Client: What chemical problem does a nanobody face on this target, a DUF5675 domain-containing protein from Pseudomonadota?

Consultant: The site is mostly strands, with some loops, and it mixes oily and aromatic side chains with polar and charged ones. A binder has to shield the former from water without stranding the latter. Every structure and binding effect here is a computed estimate that only experiments could confirm.

Client: The target sequence is: MIKLLLETKTIPGVATFGQLFVNGRHFAYSLELEWVNNAKNISCIPAGTYDLRWHSSPKFGMVLALYNLNLGVTLNGNSQRTYVYFHAGNTTADTTGCILLGKSWNPNLWGLDDSDTAIKEFYRLVDNNPGVTLEIKRL

The starting nanobody is: QVQLQESGGGLVQAGGSLRLSCVASGRTIRPILSVWFRQAPGKERKFVAAIMAGNPSYAESVKGRFTISRDNAKNTVHLQMNSLKPEDTAVYYCHSLFQGDPFIYWGKGTQVTVSS

Here is the predicted structure of the unmutated complex.
């Protein structure tokens, strides 16, 4: 079974920057909102281990959603966080708490480049490895 | 494998200046993102300053006093600290993110002590 690890560092007032590793190898760069106590629409989600579940989003089509009931991150219901996905986007203006992936950094925007390609590659990876989980570390 | 080494700390009187350096050894690959954090005894590690390819960002408590910069020829990131205050006393750590590498690398830290 492959191991997925997202390691991140938050720059306050800017964003949370990270790398996604597959079996210890770099796979993609990541961008999220900064940490604001798991608050809906303004924060990244907590560190921990998440299930990855396919979900049909009206806005994005088929996406991978993060799920951990004990951390309050679910697909629906009254949990603290709902409908948190991996999806395409290059800057934090493109997210309200989801995880963006990119092929490279865009330092002029404090963001990502080529997010569409990175997301498609990640979706293919997970589709080929059903039941894989993701560990998120906040350094 | 890349190792980071912080240097330039020391004892200085309030109002003084220090220049910290963070050198990546074992490689000439420049970091995409470099971050300085600090940790005072018994306190959590706090953000100080970051630079992404020449674009700096600062904690509010150090704006106007500290300047982060990068020397690409020497593969070194600097933190120029002016108008130092006793509350700047901490161990300062450098973190870097390199494109294509599997980890954000850590330094061992350098002590800065500002006396009244």
């Amino acid at each position: 079974m492959i191991k997925l690890l997202l390691e991140t560092k938050t720059i306050p007032g800017v964003a949370t920057f990270g790398q996604l590793f597959v079996n210890g190898r770099h796979f993609a760069y990541s961008l999220e909102l900064e940490w604001v106590n798991n608050a809906k629409n303004i924060s990244c989600i907590p560190a921990g281990t998440y299930d990855l579940r396919w979900h049909s989003s009206p806005k994005f089509g088929m996406v991978l959603a993060l799920y951990n009931l004990n951390l309050g991150v679910t697909l629906n219901g009254n949990s603290q966080r709902t409908y948190v996905y991996f999806h395409a986007g290059n800057t934090t203006a493109d997210t309200t708490g989801c995880i963006l992936l990119g092929k490279s950094w865009n330092p002029n925007l404090w963001g990502l480049d080529d997010s569409d390609t990175a997301i498609k590659e990640f979706y293919r990876l997970v589709d080929n490895n059903p039941g894989v989980t993701l560990e998120i570390k906040r350094l | 494998q890349v190792q980071l080494q912080e240097s330039g700390g020391g004892l200085v009187q309030a109002g003084g200046s220090l220049r910290l350096s963070c050198v990546a050894s074992g490689r000439t690959i420049r970091p995409i993102l470099s971050v300085w954090f600090r940790q005072a005894p018994g306190k959590e590690r706090k953000f100080v300053a970051a630079i992404m390819a020449g674009n700096p960002s600062y904690a509010e408590s150090v704006k106007g006093r500290f300047t982060i910069s990068r020397d690409n020829a020497k593969n070194t990131v600097h933190l120029q600290m002016n108008s130092l205050k006793p509350e700047d006393t901490a161990v300062y750590y450098c973190h870097s993110l390199f494109q294509g590498d599997p980890f954000i690398y850590w330094g061992k830290g350098t002590q800065v002590t500002v006396s009244s």

Numbering is sequential along each chain, with no antibody scheme. Each trial modifies the incumbent, the best design so far, and is compared with it. What does M52Q do in the binder's CDR2?

Consultant: It underperforms in silico. Neither the starting design nor this variant has a reliable placement on the target, so contacts cannot explain why an amide fares worse than methionine's nonpolar chain.

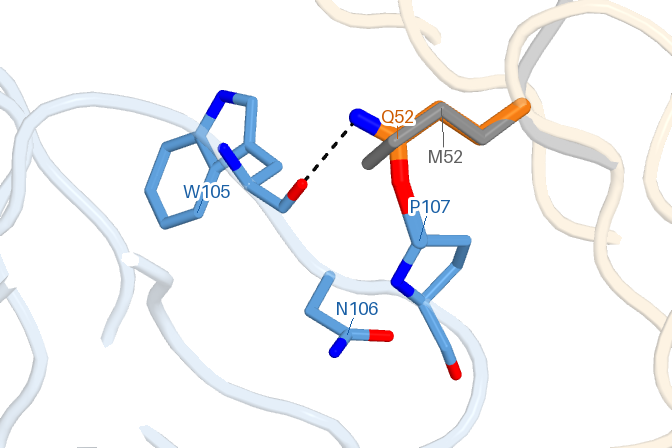
M52Q near target W105, N106 and P107, with the old binder laid onto the new pose, the old side chain gray, the new one orange and target residues blue. Only one of the repeated predictions is pictured each time, with dashes for its possible hydrogen bonds; the discussion ignores those that don't recur across predictions.

Client: What about L33Y, in CDR1?

Consultant: Predicted binding is reduced. Tyrosine is bulkier and more polar than leucine, but with both poses uncertain, I cannot point to a particular clash.

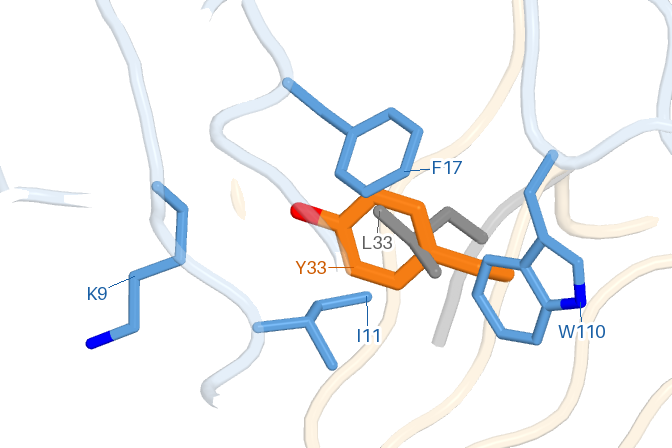
L33Y with target K9, I11, F17 and W110.

Client: And S57M, in CDR2?

Consultant: That is predicted to be harmless, though no help. The longer, oilier side chain leaves the binding geometry unresolved, and serine stays.

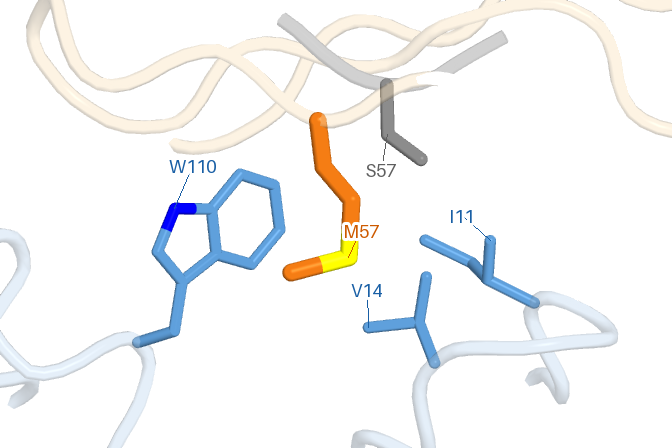
S57M with target I11, V14 and W110.

Client: How does V35T fare in CDR1?

Consultant: Predicted binding is essentially unchanged. Threonine keeps valine's branched shape while trading a methyl for a hydroxyl. There is still no dependable pose, so the starting design remains the incumbent.

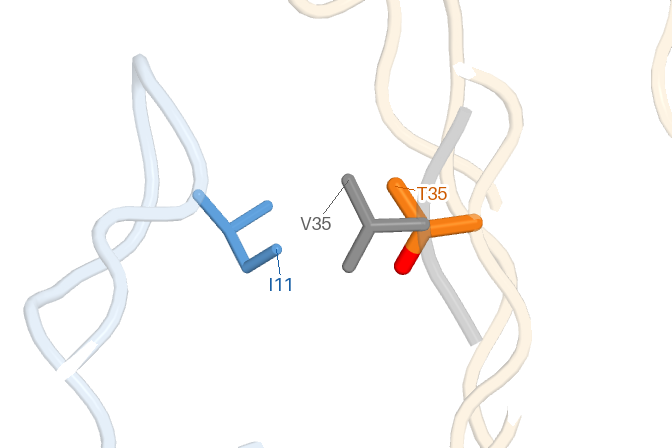
V35T beside target I11.

Client: What happens with D101Y, in CDR3?

Consultant: It outperforms the start in silico and becomes the incumbent. A credible pose now appears, with the backbone of binder Y101 hydrogen-bonding to target Q19. That bond does not itself require tyrosine, so the benefit might come from removing a charge, adding a ring or changing how the loop sits.

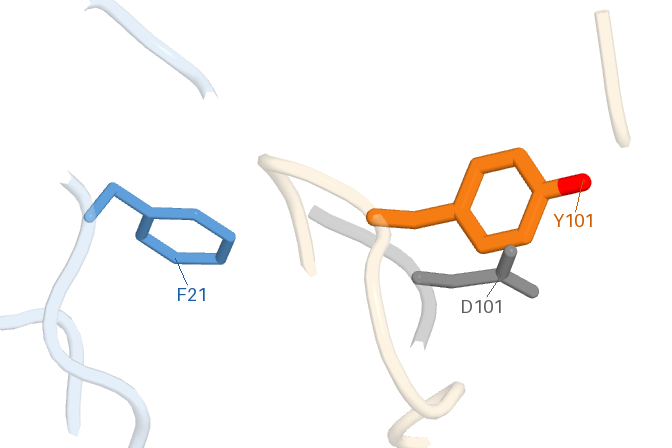
D101Y beside target F21.

Client: With Y101 in place, what does S57D do?

Consultant: It is expected to reduce affinity sharply. Binder S57 rests against target W110, whereas the aspartate variant loses any clear placement. A short carboxylate is costly to strip of water, which may make it a poor neighbor for that ring.

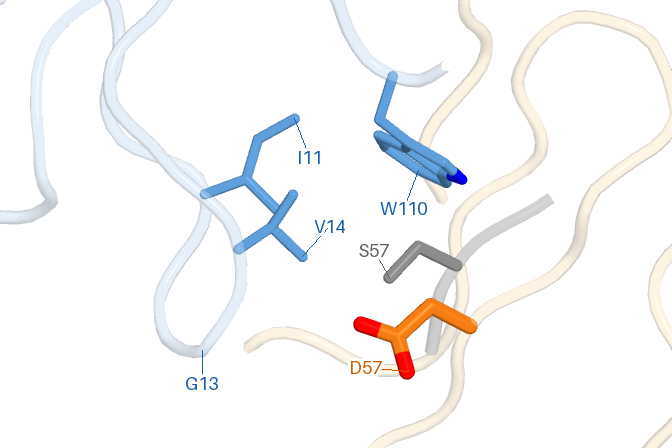
S57D with target I11, G13, V14 and W110.

Client: And I104T, in CDR3?

Consultant: This is computed to be strongly unfavorable. Binder I104 has no persistent contact with the target, yet the pose becomes uncertain with threonine. The contacts do not explain it; perhaps isoleucine supports the loop's own shape.

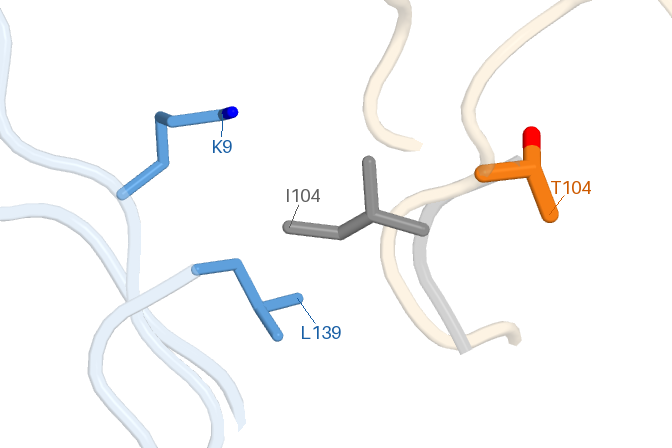
I104T with target K9 and L139.

Client: What about L33N?

Consultant: Predicted binding is greatly reduced. Binder L33 lies against target F17, and with asparagine the complex is no longer well defined. An amide probably cannot replace that oily contact. Together with the tyrosine result, this suggests a preference for an aliphatic side chain here.

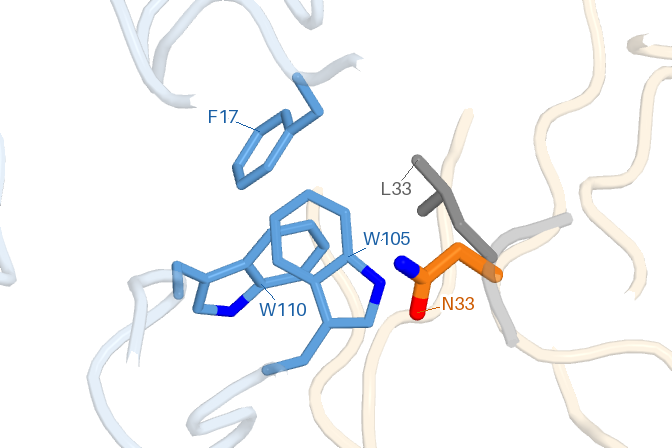
L33N with target F17, W105 and W110, the variant laid onto the earlier design's pose.

Client: How does S57K compare?

Consultant: It is predicted to be helpful and is carried forward. Lysine keeps serine's contact with target W110 and also reaches V14. Meanwhile, binder A50 shifts from target I11 to W110, and the backbone of binder F103 gains a hydrogen bond to target E7. Lysine's carbon chain can plausibly cover nonpolar surface while its charge stays in water. Length may not be the whole story, since methionine makes no difference, albeit in a design without a settled pose.

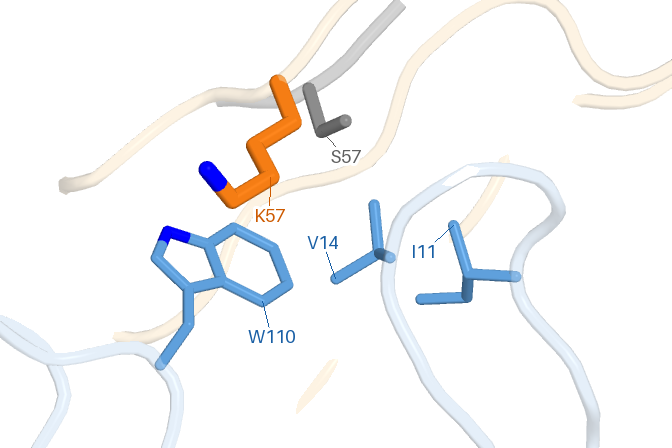
S57K with target I11, V14 and W110.

Client: What does L97F do in CDR3?

Consultant: It is expected to enhance affinity, so the incumbent takes it on. Leucine touches target Q19 and W105; phenylalanine keeps W105 and exchanges Q19 for T8 and K9. The broad ring may fit better between the tryptophan and the lysine's carbon chain. Its neighbors adjust too: binder L33 moves from target I11 to W105, and binder G100 loses its backbone hydrogen bond to target Q19.

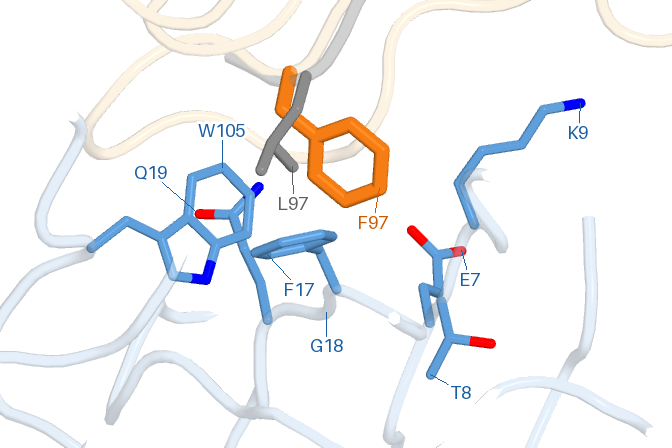
L97F with target E7, T8, K9, F17, G18, Q19 and W105.

Client: What about the CDR1 pair L33I/V35L?

Consultant: The pair outperforms the incumbent in silico, and both substitutions stay. Binder position 33 keeps target W105 and W110 while trading F17 for I11, and position 35 still touches I11. Binder N55 gains a backbone hydrogen bond to target W110, and G100 recovers its bond to target Q19. Reshaping the oily surface around I11 may seat the nanobody better, but neither substitution can be credited alone.

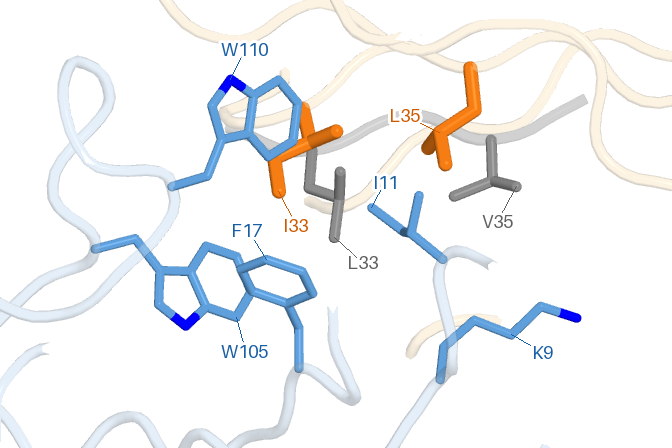
L33I/V35L with target K9, I11, F17, W105 and W110.

Client: And P56E/G100W, spanning CDR2 and CDR3?

Consultant: Together they are computed to be unfavorable. Binder position 56 only grazes target W110 with either residue. W100 reaches target H26 but lacks glycine's backbone hydrogen bond to Q19, and binder N55 loses its bond to target W110. The new contact may not repay those losses, though the blame cannot be divided between the substitutions.

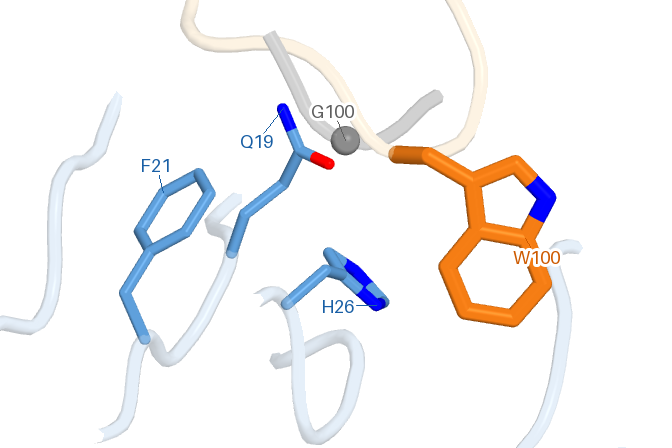
G100W with target Q19, F21 and H26.

Client: What comes of M52W?

Consultant: It underperforms in silico by a wide margin. Methionine lies against target W105, N106, P107 and W110, and tryptophan keeps these while adding F17. However, the backbone hydrogen bonds from binder N55 to target W110 and from binder F103 to target E7 disappear. The rigid ring may wedge the partners out of register. Since glutamine also fares poorly, this spot seems to suit a chain that is both flexible and nonpolar.

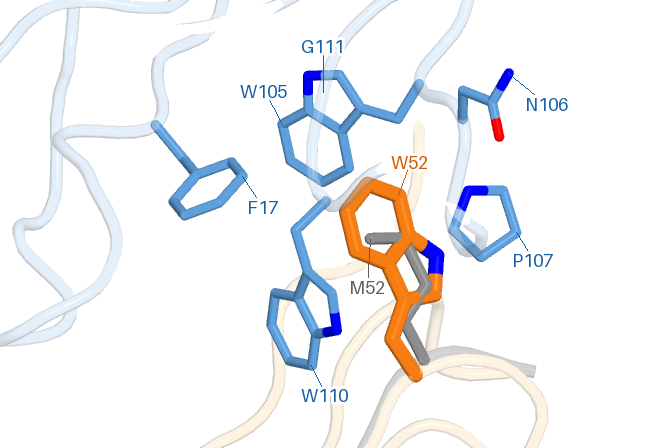
M52W with target F17, W105, N106, P107, W110 and G111.

Client: How about N55D, in CDR2?

Consultant: That is predicted to be harmful. Asparagine leans on target P107 and bonds to W110 through its backbone. Aspartate still hydrogen-bonds to W110 but leaves P107, while binder I33 and M52 lose target W105. The shape is similar, so the charge may be what unsettles this region.

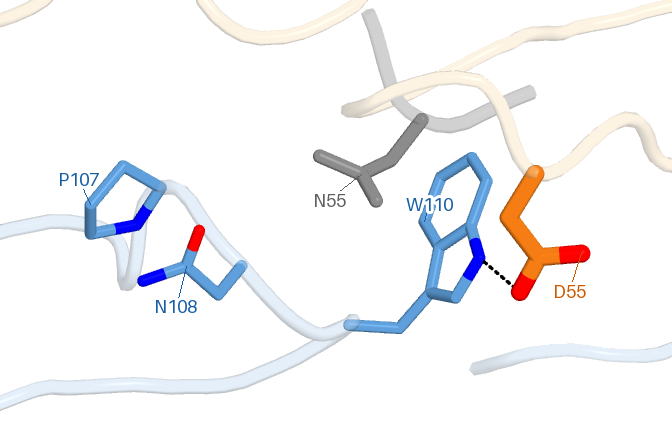
N55D with target P107, N108 and W110.

Client: And N55S/F97Y?

Consultant: Predicted binding is much reduced. Binder S55 stays against target P107 and hydrogen-bonds to its backbone and to W110. Binder Y97 keeps target K9 and bonds to its backbone, but loses W105, as does binder F103. New hydrogen bonds must repay the cost of leaving water, and these may not offset the lost aromatic contact. Either substitution could be responsible.

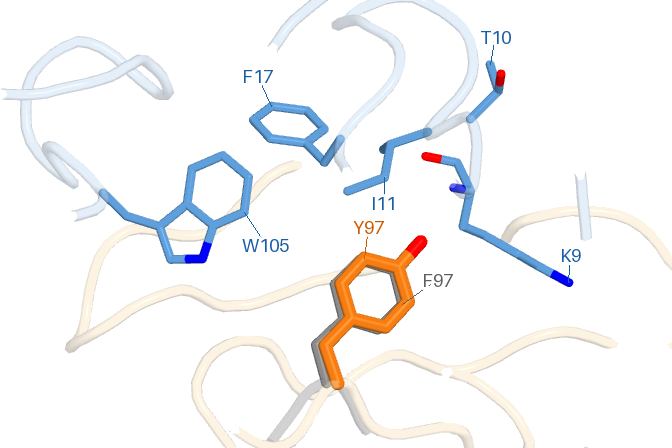
F97Y with target K9, T10, I11, F17 and W105.

Client: What does F103R do in CDR3?

Consultant: It is expected to reduce affinity substantially. Phenylalanine spreads across target T8, K9, G18, Q19 and W105, with a backbone hydrogen bond to E7. Arginine merely brushes E7 and forms no salt bridge, despite their opposite charges. The likely cost is the loss of a ring lying across the strands.

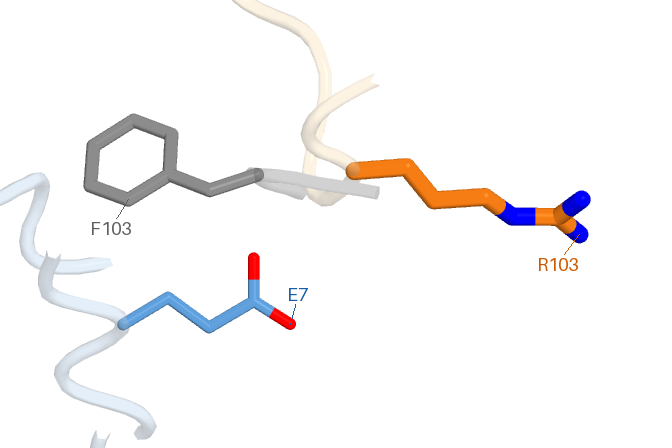
F103R beside target E7, with the old binder laid onto the new pose.

Client: What about A50V, in CDR2?

Consultant: The variant underperforms in silico. Valine keeps alanine's contact with target W110 and adds I11, but binder I33 loses W110, I32 loses target Y29 and M52 loses target N106. The extra bulk probably displaces neighbors that already fit.

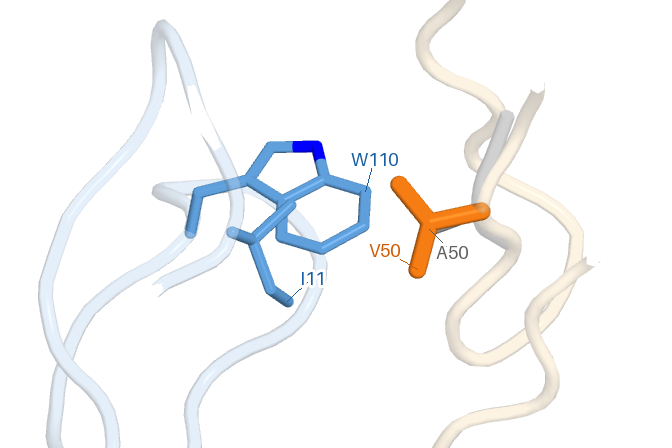
A50V with target I11 and W110.

Client: And Q99P, in CDR3?

Consultant: Predicted binding is improved, and proline joins the incumbent. Glutamine rests against target Y29 and hydrogen-bonds to it, whereas proline only skims Q19 and Y29. The contacts do not account for the gain. Proline restricts the backbone and might hold the loop in a useful shape.

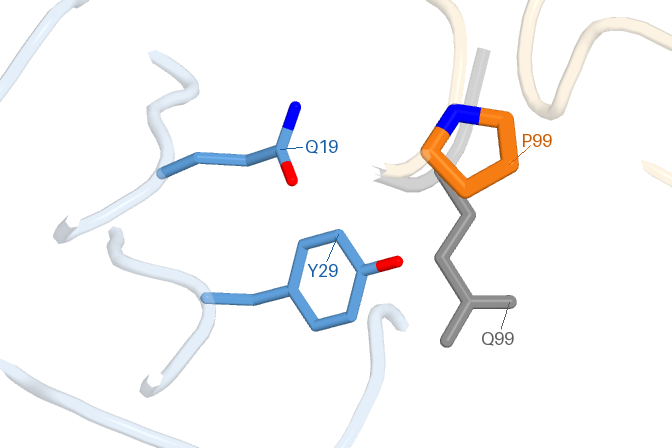
Q99P with target Q19 and Y29.

Client: Which design comes out best overall?

Consultant: The one carrying L33I/V35L/S57K/L97F/Q99P/D101Y. It far outperforms the start in silico, and its predicted interface is well defined.

Its sequence is: QVQLQESGGGLVQAGGSLRLSCVASGRTIRPIISLWFRQAPGKERKFVAAIMAGNPKYAESVKGRFTISRDNAKNTVHLQMNSLKPEDTAVYYCHSFFPGYPFIYWGKGTQVTVSS

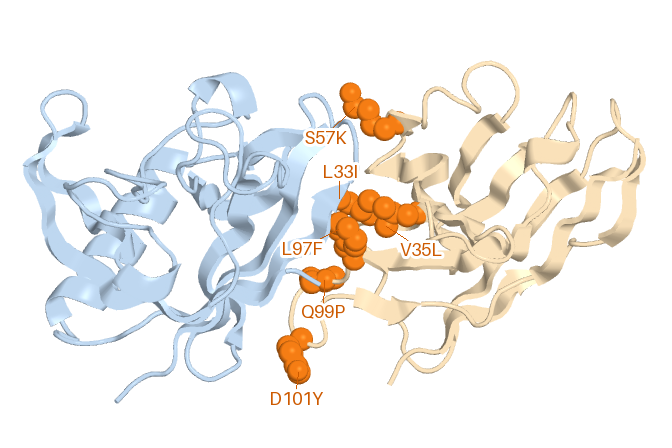
The whole final complex, with the target pale blue, the binder pale orange and side chains that differ from the start as orange spheres.

Client: So what does this target want from a binder?

Consultant: The predictions favor a close-fitting nonpolar cover over target I11, W105 and W110. Binder I33 touches all of these, with L35 and framework F47 also on I11. In CDR2, the predictions favor a small A50 against target W110, a flexible M52 across W105, P107 and W110, a neutral N55 beside P107, and a long K57 reaching V14 and W110.

In CDR3, they favor phenylalanines: binder F97 against target K9, I11, F17 and W105, and binder F103 across target E7, T8, G18, Q19 and W105. The backbones of binder F98 and G100 hydrogen-bond to target Q19, while binder Y101 meets target F21 and binder I104 meets target L139. Proline is preferred at binder position 99, perhaps for loop shape.

They argue against aspartate at binder positions 55, 57 and 101, against glutamine at 52, tyrosine or asparagine at 33, arginine at 103 and threonine at 104, and against extra bulk at 50 or 52. On this surface, the predictions favor keeping the existing fit over adding a contact or hydrogen bond that disturbs its neighbors.